# Designing a minibinder for UPF0235 protein A2Z14_09220

The target is UPF0235 protein A2Z14_09220, from Chloroflexota.

Target sequence: MRNFRLHDGKHGAALTIRVTPRARKTEFSGIMEDGTIRIRISAPPVEGKANKALIHFLSKVLKVRKNRIEIVAGEKSLDKIVSILDMTAEQVQERIMEHFQFK

Starting binder: MSPEELARALEKLVEKGIIEVSEEQLEEYKEQIRSMSGMSPEERRAAMTTFLLLIMALSRAQQ

Predicted complex (target, then binder):
């Protein structure tokens, strides 16, 4: 097997997210004390629609392709763990914080 | 989120290279997660929160 090692090939981030569906608009709404990111989603609480909207939103904010974002836990829950490839945790944090500050 | 769902997520994060731990550490974490099934609901909630913080800390440490 080819030994594939890119500087960012082993880099990615995991996020803990709490979703509030059926919101007026899709937006970050806060960061909990434990680091969980609160996100309001305008899609209805049908998990397939809310999950797609969440991935779309994260893709836009983080400027990363949707196929690099996976819900690895909590597909049927408001509390989710999401993996993001091709970004470091620091890069993700910076872009999320930039988004909060701009608002 | 169930303990089994969390253990599966941990495996996925390791496979993706987001969390880098030894095989011994991975099995130890999975065993800790499985032990949550025997806890009271209050203890399980506290343990899940602590473990989620650990996951986030491990992810940051590899950046």
């Amino acid at each position: 097997m080819r030994n594939f090692r890119l500087h960012d090939g082993k880099h990615g981030a995991a996020l803990t997210i709490r979703v509030t569906p059926r919101a007026r608009k899709t937006e970050f709404s806060g960061i909990m004390e434990d680091g969980t990111i609160r996100i309001r989603i305008s899609a209805p609480p049908v998990e397939g629609k809310a999950n797609k909207a969440l991935i779309h939103f994260l893709s836009k904010v983080l400027k990363v392709r949707k196929n690099r974002i996976e819900i690895v836990a909590g597909e049927k829950s408001l509390d989710k763990i999401v993996s993001i490839l091709d970004m470091t945790a620091e890069q993700v944090q910076e872009r999320i914080m930039e988004h909060f500050q701009f608002k | 989120m169930s303990p089994e769902e969390l253990a599966r997520a941990l495996e996925k994060l390791v496979e993706k290279g987001i969390i880098e731990v030894s095989e011994e550490q991975l099995e130890e974490y999975k065993e800790q997660i499985r032990s949550m099934s025997g806890m009271s609901p209050e203890e399980r909630r506290a343990a899940m929160t602590t473990f989620l913080l650990l996951i986030m800390a491990l992810s940051r440490a590899q950046q």

None of these binders has been made or tested; all structures and binding effects are computed predictions.

## The binder's first residues and third helix

Problem 1. Is predicted binding tighter or looser after mutating the binder's Ser2 to Thr and Leu53 to Lys?

Solution. Tighter. Position 2 makes no lasting target contact either way. Leu53 rests against target Asp34, whereas Lys53 finds no steady partner. Lysine may suit this acidic neighborhood better, but the contacts do not explain the gain. This variant becomes the incumbent, the best design so far and the base for further mutations.

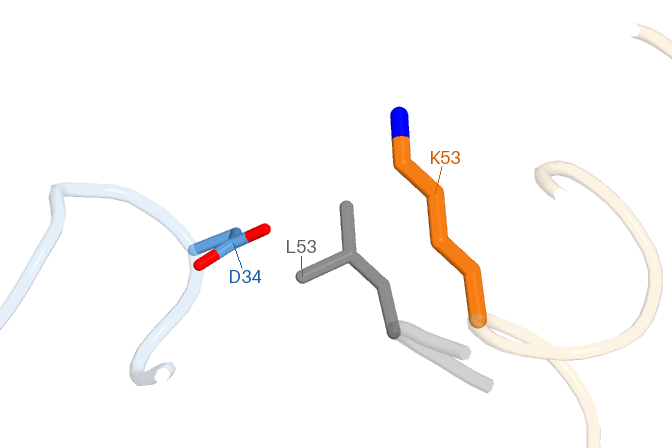
Leu53 to Lys near target Asp34, with the old side chain gray, the new one orange and target residues blue. Only one of the repeated predictions is pictured each time, with dashes for its possible hydrogen bonds; some don't hold up in repeat predictions, and the text doesn't count them.

## Along the target's strands

Problem 2. If the binder carried Ile18 to Phe and Leu52 to Gly, would predicted binding get stronger?

Solution. No, it would weaken greatly. Ile18, in the loop after the first helix, lies against target Gly12, Ala13 and Ser83, while Leu52 covers target Thr16 and Ile81. The variant has no reliable binding pose. The ring may crowd one patch while glycine leaves the other bare.

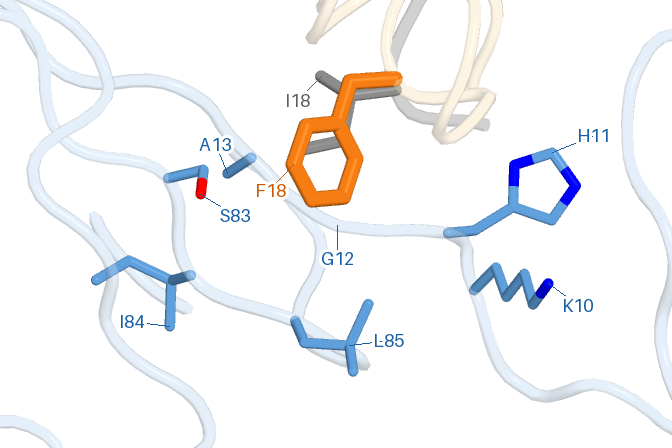
Ile18 to Phe beside target Gly12, Ala13 and Ser83.

Problem 3. Suppose Ala9 to Leu and Ile18 to Met were present. Would the binder be predicted to bind more poorly?

Solution. Yes, far more poorly, with no dependable pose. Ala9, in the first helix, sits against target Val72, where leucine may lack room. Flexible methionine may also fit target Gly12 and Ala13 less well than branched isoleucine.

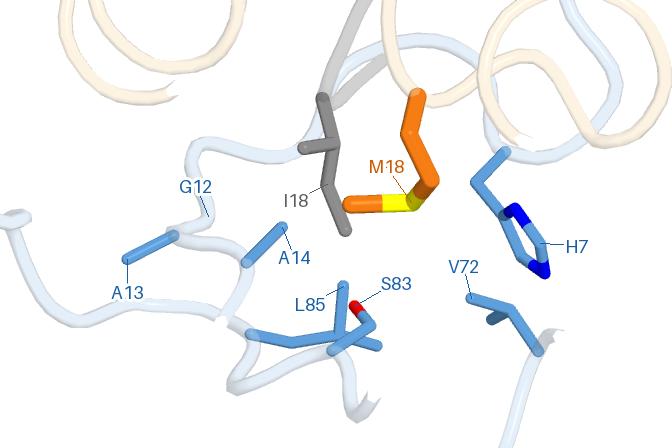
Ile18 to Met near target Gly12, Ala13 and Ser83.

Problem 4. How would Ala9 to Lys and Ile18 to Phe change predicted engagement with the target?

Solution. They weaken it sharply, leaving the pose uncertain. Lysine brings length and charge to the nonpolar contact with target Val72, and phenylalanine adds bulk beside target Gly12. Either could be responsible.

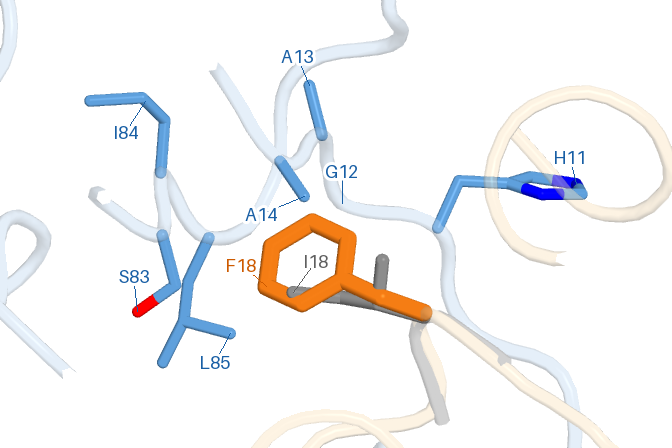
Ile18 to Phe near target Gly12, Ala13 and Ser83, with the variant laid onto the incumbent's pose.

Problem 5. What do Leu6 to Phe and Leu13 to Ser do to the complex's predicted strength?

Solution. They reduce it greatly, and no convincing pose emerges. In the incumbent, Leu6 only grazes target Ile81, while Leu13 presses on target Ala14. Small, polar serine probably gives up that hydrophobic cover, though the new ring could also interfere.

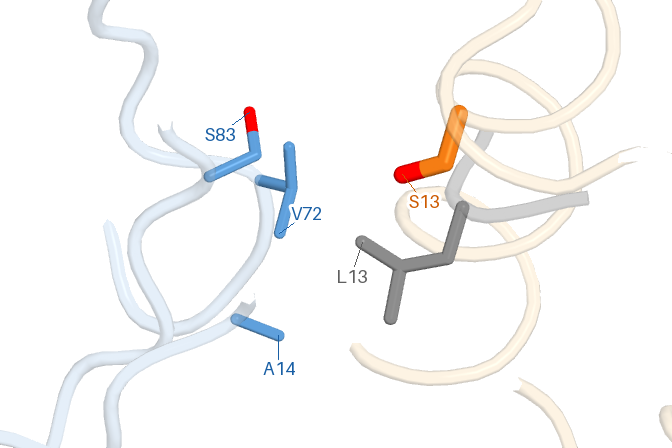
Leu13 to Ser near target Ala14, Val72 and Ser83.

Problem 6. Do Met1 to Thr, Ala9 to Leu, Leu13 to Ile and Glu15 to Gln leave predicted binding better or worse than the incumbent's?

Solution. Much worse, with no reliable pose. Glu15 has no steady partner, but Met1 lies on target Ala73 and Ile81, which shorter threonine may not reach. The remaining mutations reshape the contacts with target Val72 and Ala14, so blame cannot be assigned.

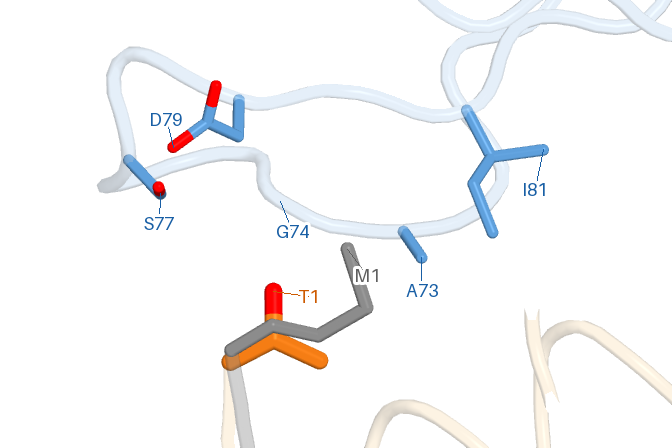
Met1 to Thr near target Ala73 and Ile81, with the variant laid onto the incumbent's pose.

## Around target Thr16 and within the binder's helices

Problem 7. Is predicted binding tighter or looser after Thr49 to Ile and Leu52 to Phe?

Solution. Tighter, and this variant becomes the incumbent. Ile49 reaches target Asp34, which threonine did not steadily contact. Phe52 keeps leucine's partners, target Thr16 and Ile81. Together the larger hydrophobic side chains may fill the interface better.

Elsewhere, binder Met1 gains a backbone hydrogen bond to target Ser77, and binder Arg45 settles against target Asp79, albeit near the like charge of target Arg18. Binder Met56 leaves target Thr16, and binder Gln63 leaves target Gly12 and Thr88.

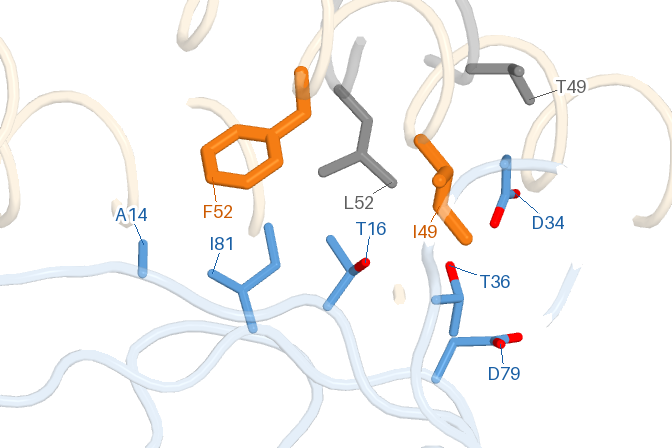
Leu52 to Phe and Thr49 to Ile near target Thr16, Asp34 and Ile81.

Problem 8. If the binder carried Gln32 to Glu and Ile55 to Ala, would predicted binding get stronger?

Solution. No, it would weaken markedly. Neither position, in the second and third helices respectively, steadily contacts the target before or after. The cause may be indirect, such as looser packing within the binder.

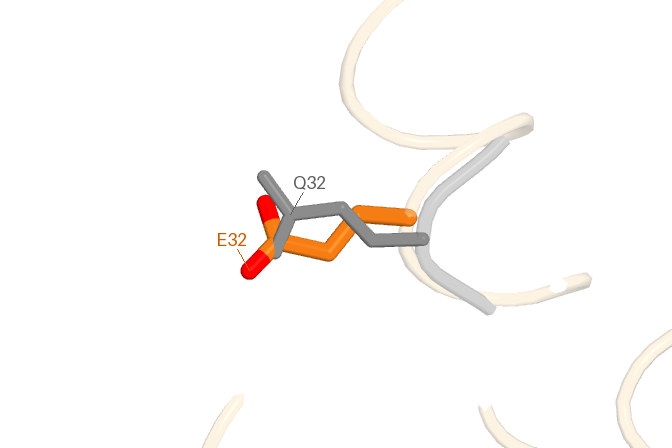
Gln32 to Glu, with no target residue close enough to be drawn.

Problem 9. Suppose Glu5 to Tyr, Arg45 to Ile, Phe52 to Tyr and Lys53 to Arg were present. Would predicted binding be poorer?

Solution. Yes, far poorer, with no trustworthy pose. Glu5 only skims the target, but Arg45 forms a salt bridge with target Asp79 that isoleucine cannot make. Tyr52 adds a hydroxyl at the patch around target Ile81, and arginine may disturb the hydrogen bond that Lys53 now makes with target Thr16.

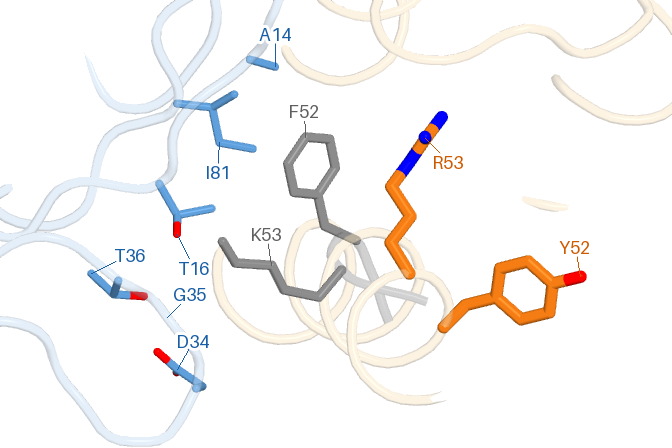
Lys53 to Arg and Phe52 to Tyr near target Thr16 and Ile81, with the variant laid onto the incumbent's pose.

Problem 10. How would Lys53 to Tyr and Arg60 to Tyr change predicted engagement?

Solution. They weaken it. Tyr53 keeps lysine's packing and hydrogen bond with target Thr16, while position 60 trades a glancing contact with target Ala89 for one with Glu90. Such similar contacts explain little, though losing positive charge near acidic target residues may matter.

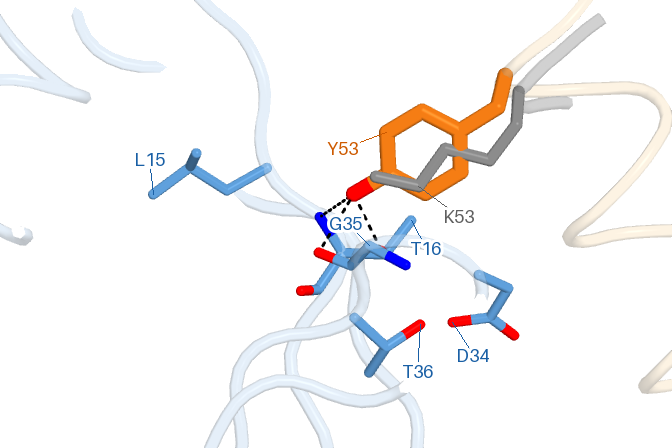
Lys53 to Tyr near target Thr16 and Asp34.

## The first helix and its flanking loops

Problem 11. What do Met1 to Leu and Ile18 to Pro do to the complex's predicted strength?

Solution. They lower it greatly. Leu1 retains target Ala73 and the backbone hydrogen bond to Ser77, but loses Gly74 and Ile81. Pro18 keeps target Gly12 but loses Ala13, and binder Lys16 slips off target Ser83. New contacts of binder Ala9 with target Ala73 and binder Leu13 with target Val72 apparently cannot compensate.

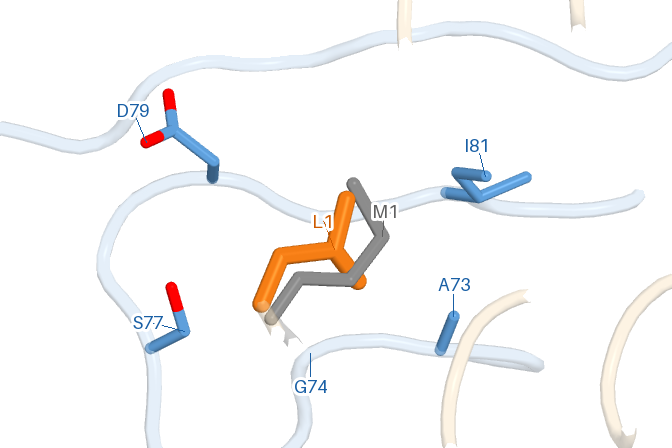
Met1 to Leu near target Ala73, Gly74, Ser77 and Ile81.

Problem 12. Do Ala9 to Leu, Lys12 to Ala, Phe52 to Val and Lys53 to Asn leave predicted binding better or worse?

Solution. Far worse, without a dependable pose. Alanine cannot reproduce Lys12's salt bridge to target Glu70, and Leu9 may crowd target Val72. The shorter Val52 and Asn53 probably cover less of target Thr16.

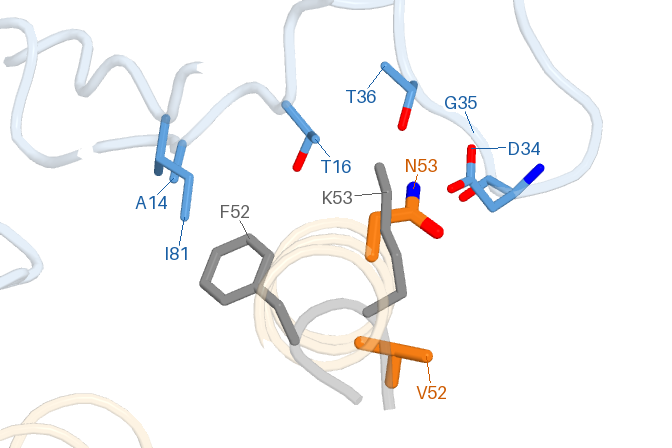
Lys53 to Asn and Phe52 to Val near target Thr16 and Ile81.

Problem 13. Is predicted binding tighter or looser after Glu5 to Pro and Leu13 to Tyr?

Solution. Much looser, and the pose is unresolved. Glu5 merely brushes target Val72 through Glu75, but proline could alter the start of the helix. Tyrosine may be too large for Leu13's place against target Ala14.

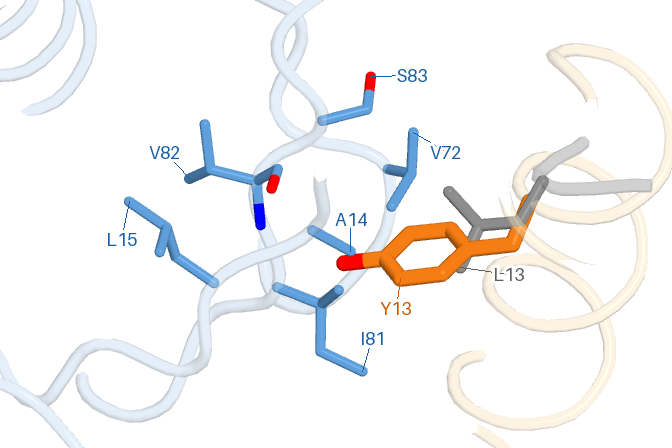
Leu13 to Tyr near target Ala14 and Val72, with the variant laid onto the incumbent's pose.

## The length of the third helix

Problem 14. If the binder carried Glu42 to Leu, Phe51 to Leu, Met56 to Leu and Gln62 to Asn, would predicted binding get stronger?

Solution. Yes, and this variant becomes the incumbent. Position 56 grazes target Ala14 before and after, and the others have no steady target partner. The contacts leave the gain unexplained, though leucine might help the helix hold its shape.

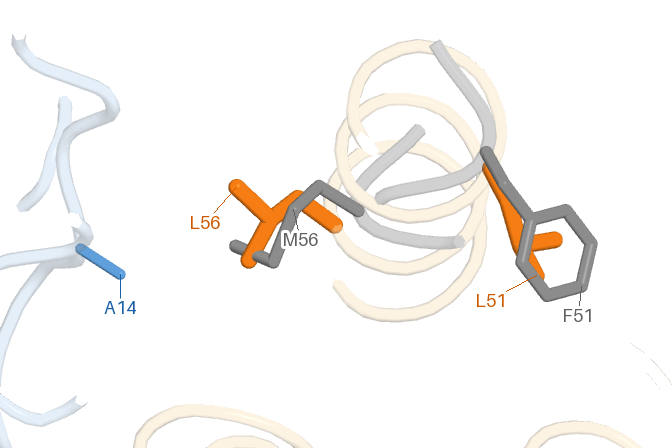
Met56 to Leu and Phe51 to Leu, with target Ala14 drawn.

Problem 15. Suppose Ala9 to Leu and Arg60 to Ala were present. Would predicted binding be poorer?

Solution. Yes, far poorer, with no reliable pose. Removing Arg60 should ease repulsion from target Lys10, so suspicion falls on Leu9 crowding target Val72. Every variant enlarging position 9 fares badly, though always alongside other mutations.

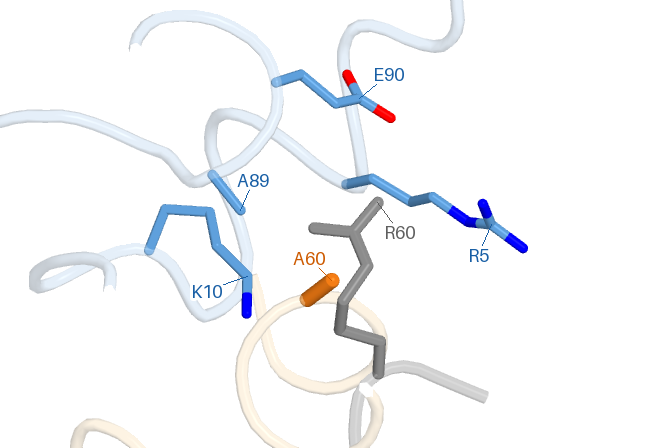
Arg60 to Ala near target Lys10, Ala89 and Glu90, with the variant laid onto the incumbent's pose.

Problem 16. How would Arg45 to His and Ile49 to Val change predicted engagement?

Solution. They weaken it greatly. Arg45 forms salt bridges with target Asp34 and Asp79, whereas shorter, mostly neutral histidine only brushes Asp79. Ile49 rests on target Thr16 and Asp34, whereas valine scarcely reaches Asp34. Binder Met1 also loses its hydrogen bond to target Ser77, and binder Lys53 its packing on target Thr16. These losses seem to outweigh relief from target Arg18's charge and binder Ile18's regained contact with target Ser83.

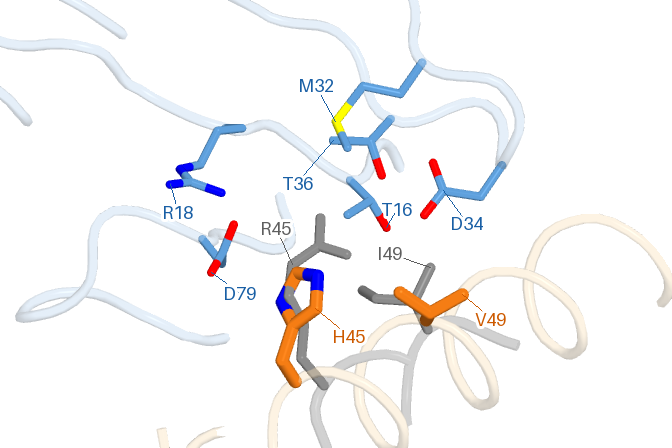
Arg45 to His and Ile49 to Val near target Thr16, Arg18, Asp34 and Asp79.

## The whole interface

The best design is variant 14, which also carries the mutations of variants 1 and 7. It has a confidently modelled interface and is predicted to bind far better than the starting binder.

Final binder: MTPEELARALEKLVEKGIIEVSEEQLEEYKEQIRSMSGMSPLERRAAMITLFKLILALSRANQ

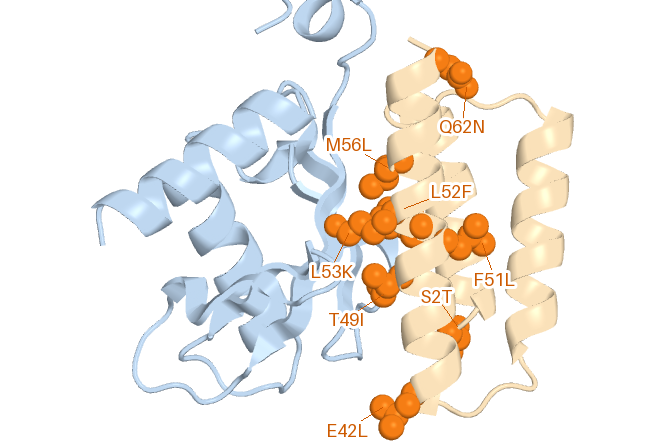
The final complex, with the target pale blue, the binder pale orange and side chains that differ from the start as orange spheres.

Because mutations always come in groups here, the preferences of single positions are inferences. The predictions favor closely fitted nonpolar side chains on the target's strands: long Met1 on target Ala73 and Ile81, small Ala9 on Val72, Leu13 on Ala14, and Ile18 on Gly12 and Ala13. In the third helix they favor substantial hydrophobic residues, with Ile49 against target Thr16 and Asp34, and Phe52 against Thr16 and Ile81.

Long, positive side chains complete the modelled interface. Binder Lys12 and Lys16 pair with target Glu70, Arg45 pairs with target Asp34 and Asp79, and Lys53 hydrogen-bonds to target Thr16.

The predictions argue against enlarging position 9, reshaping 13 or 18, shortening 1, 49 or 52, and removing the charges at 12, 45 or 53. They also caution against assuming that residues away from the target, such as Gln32 and Ile55, can be changed freely.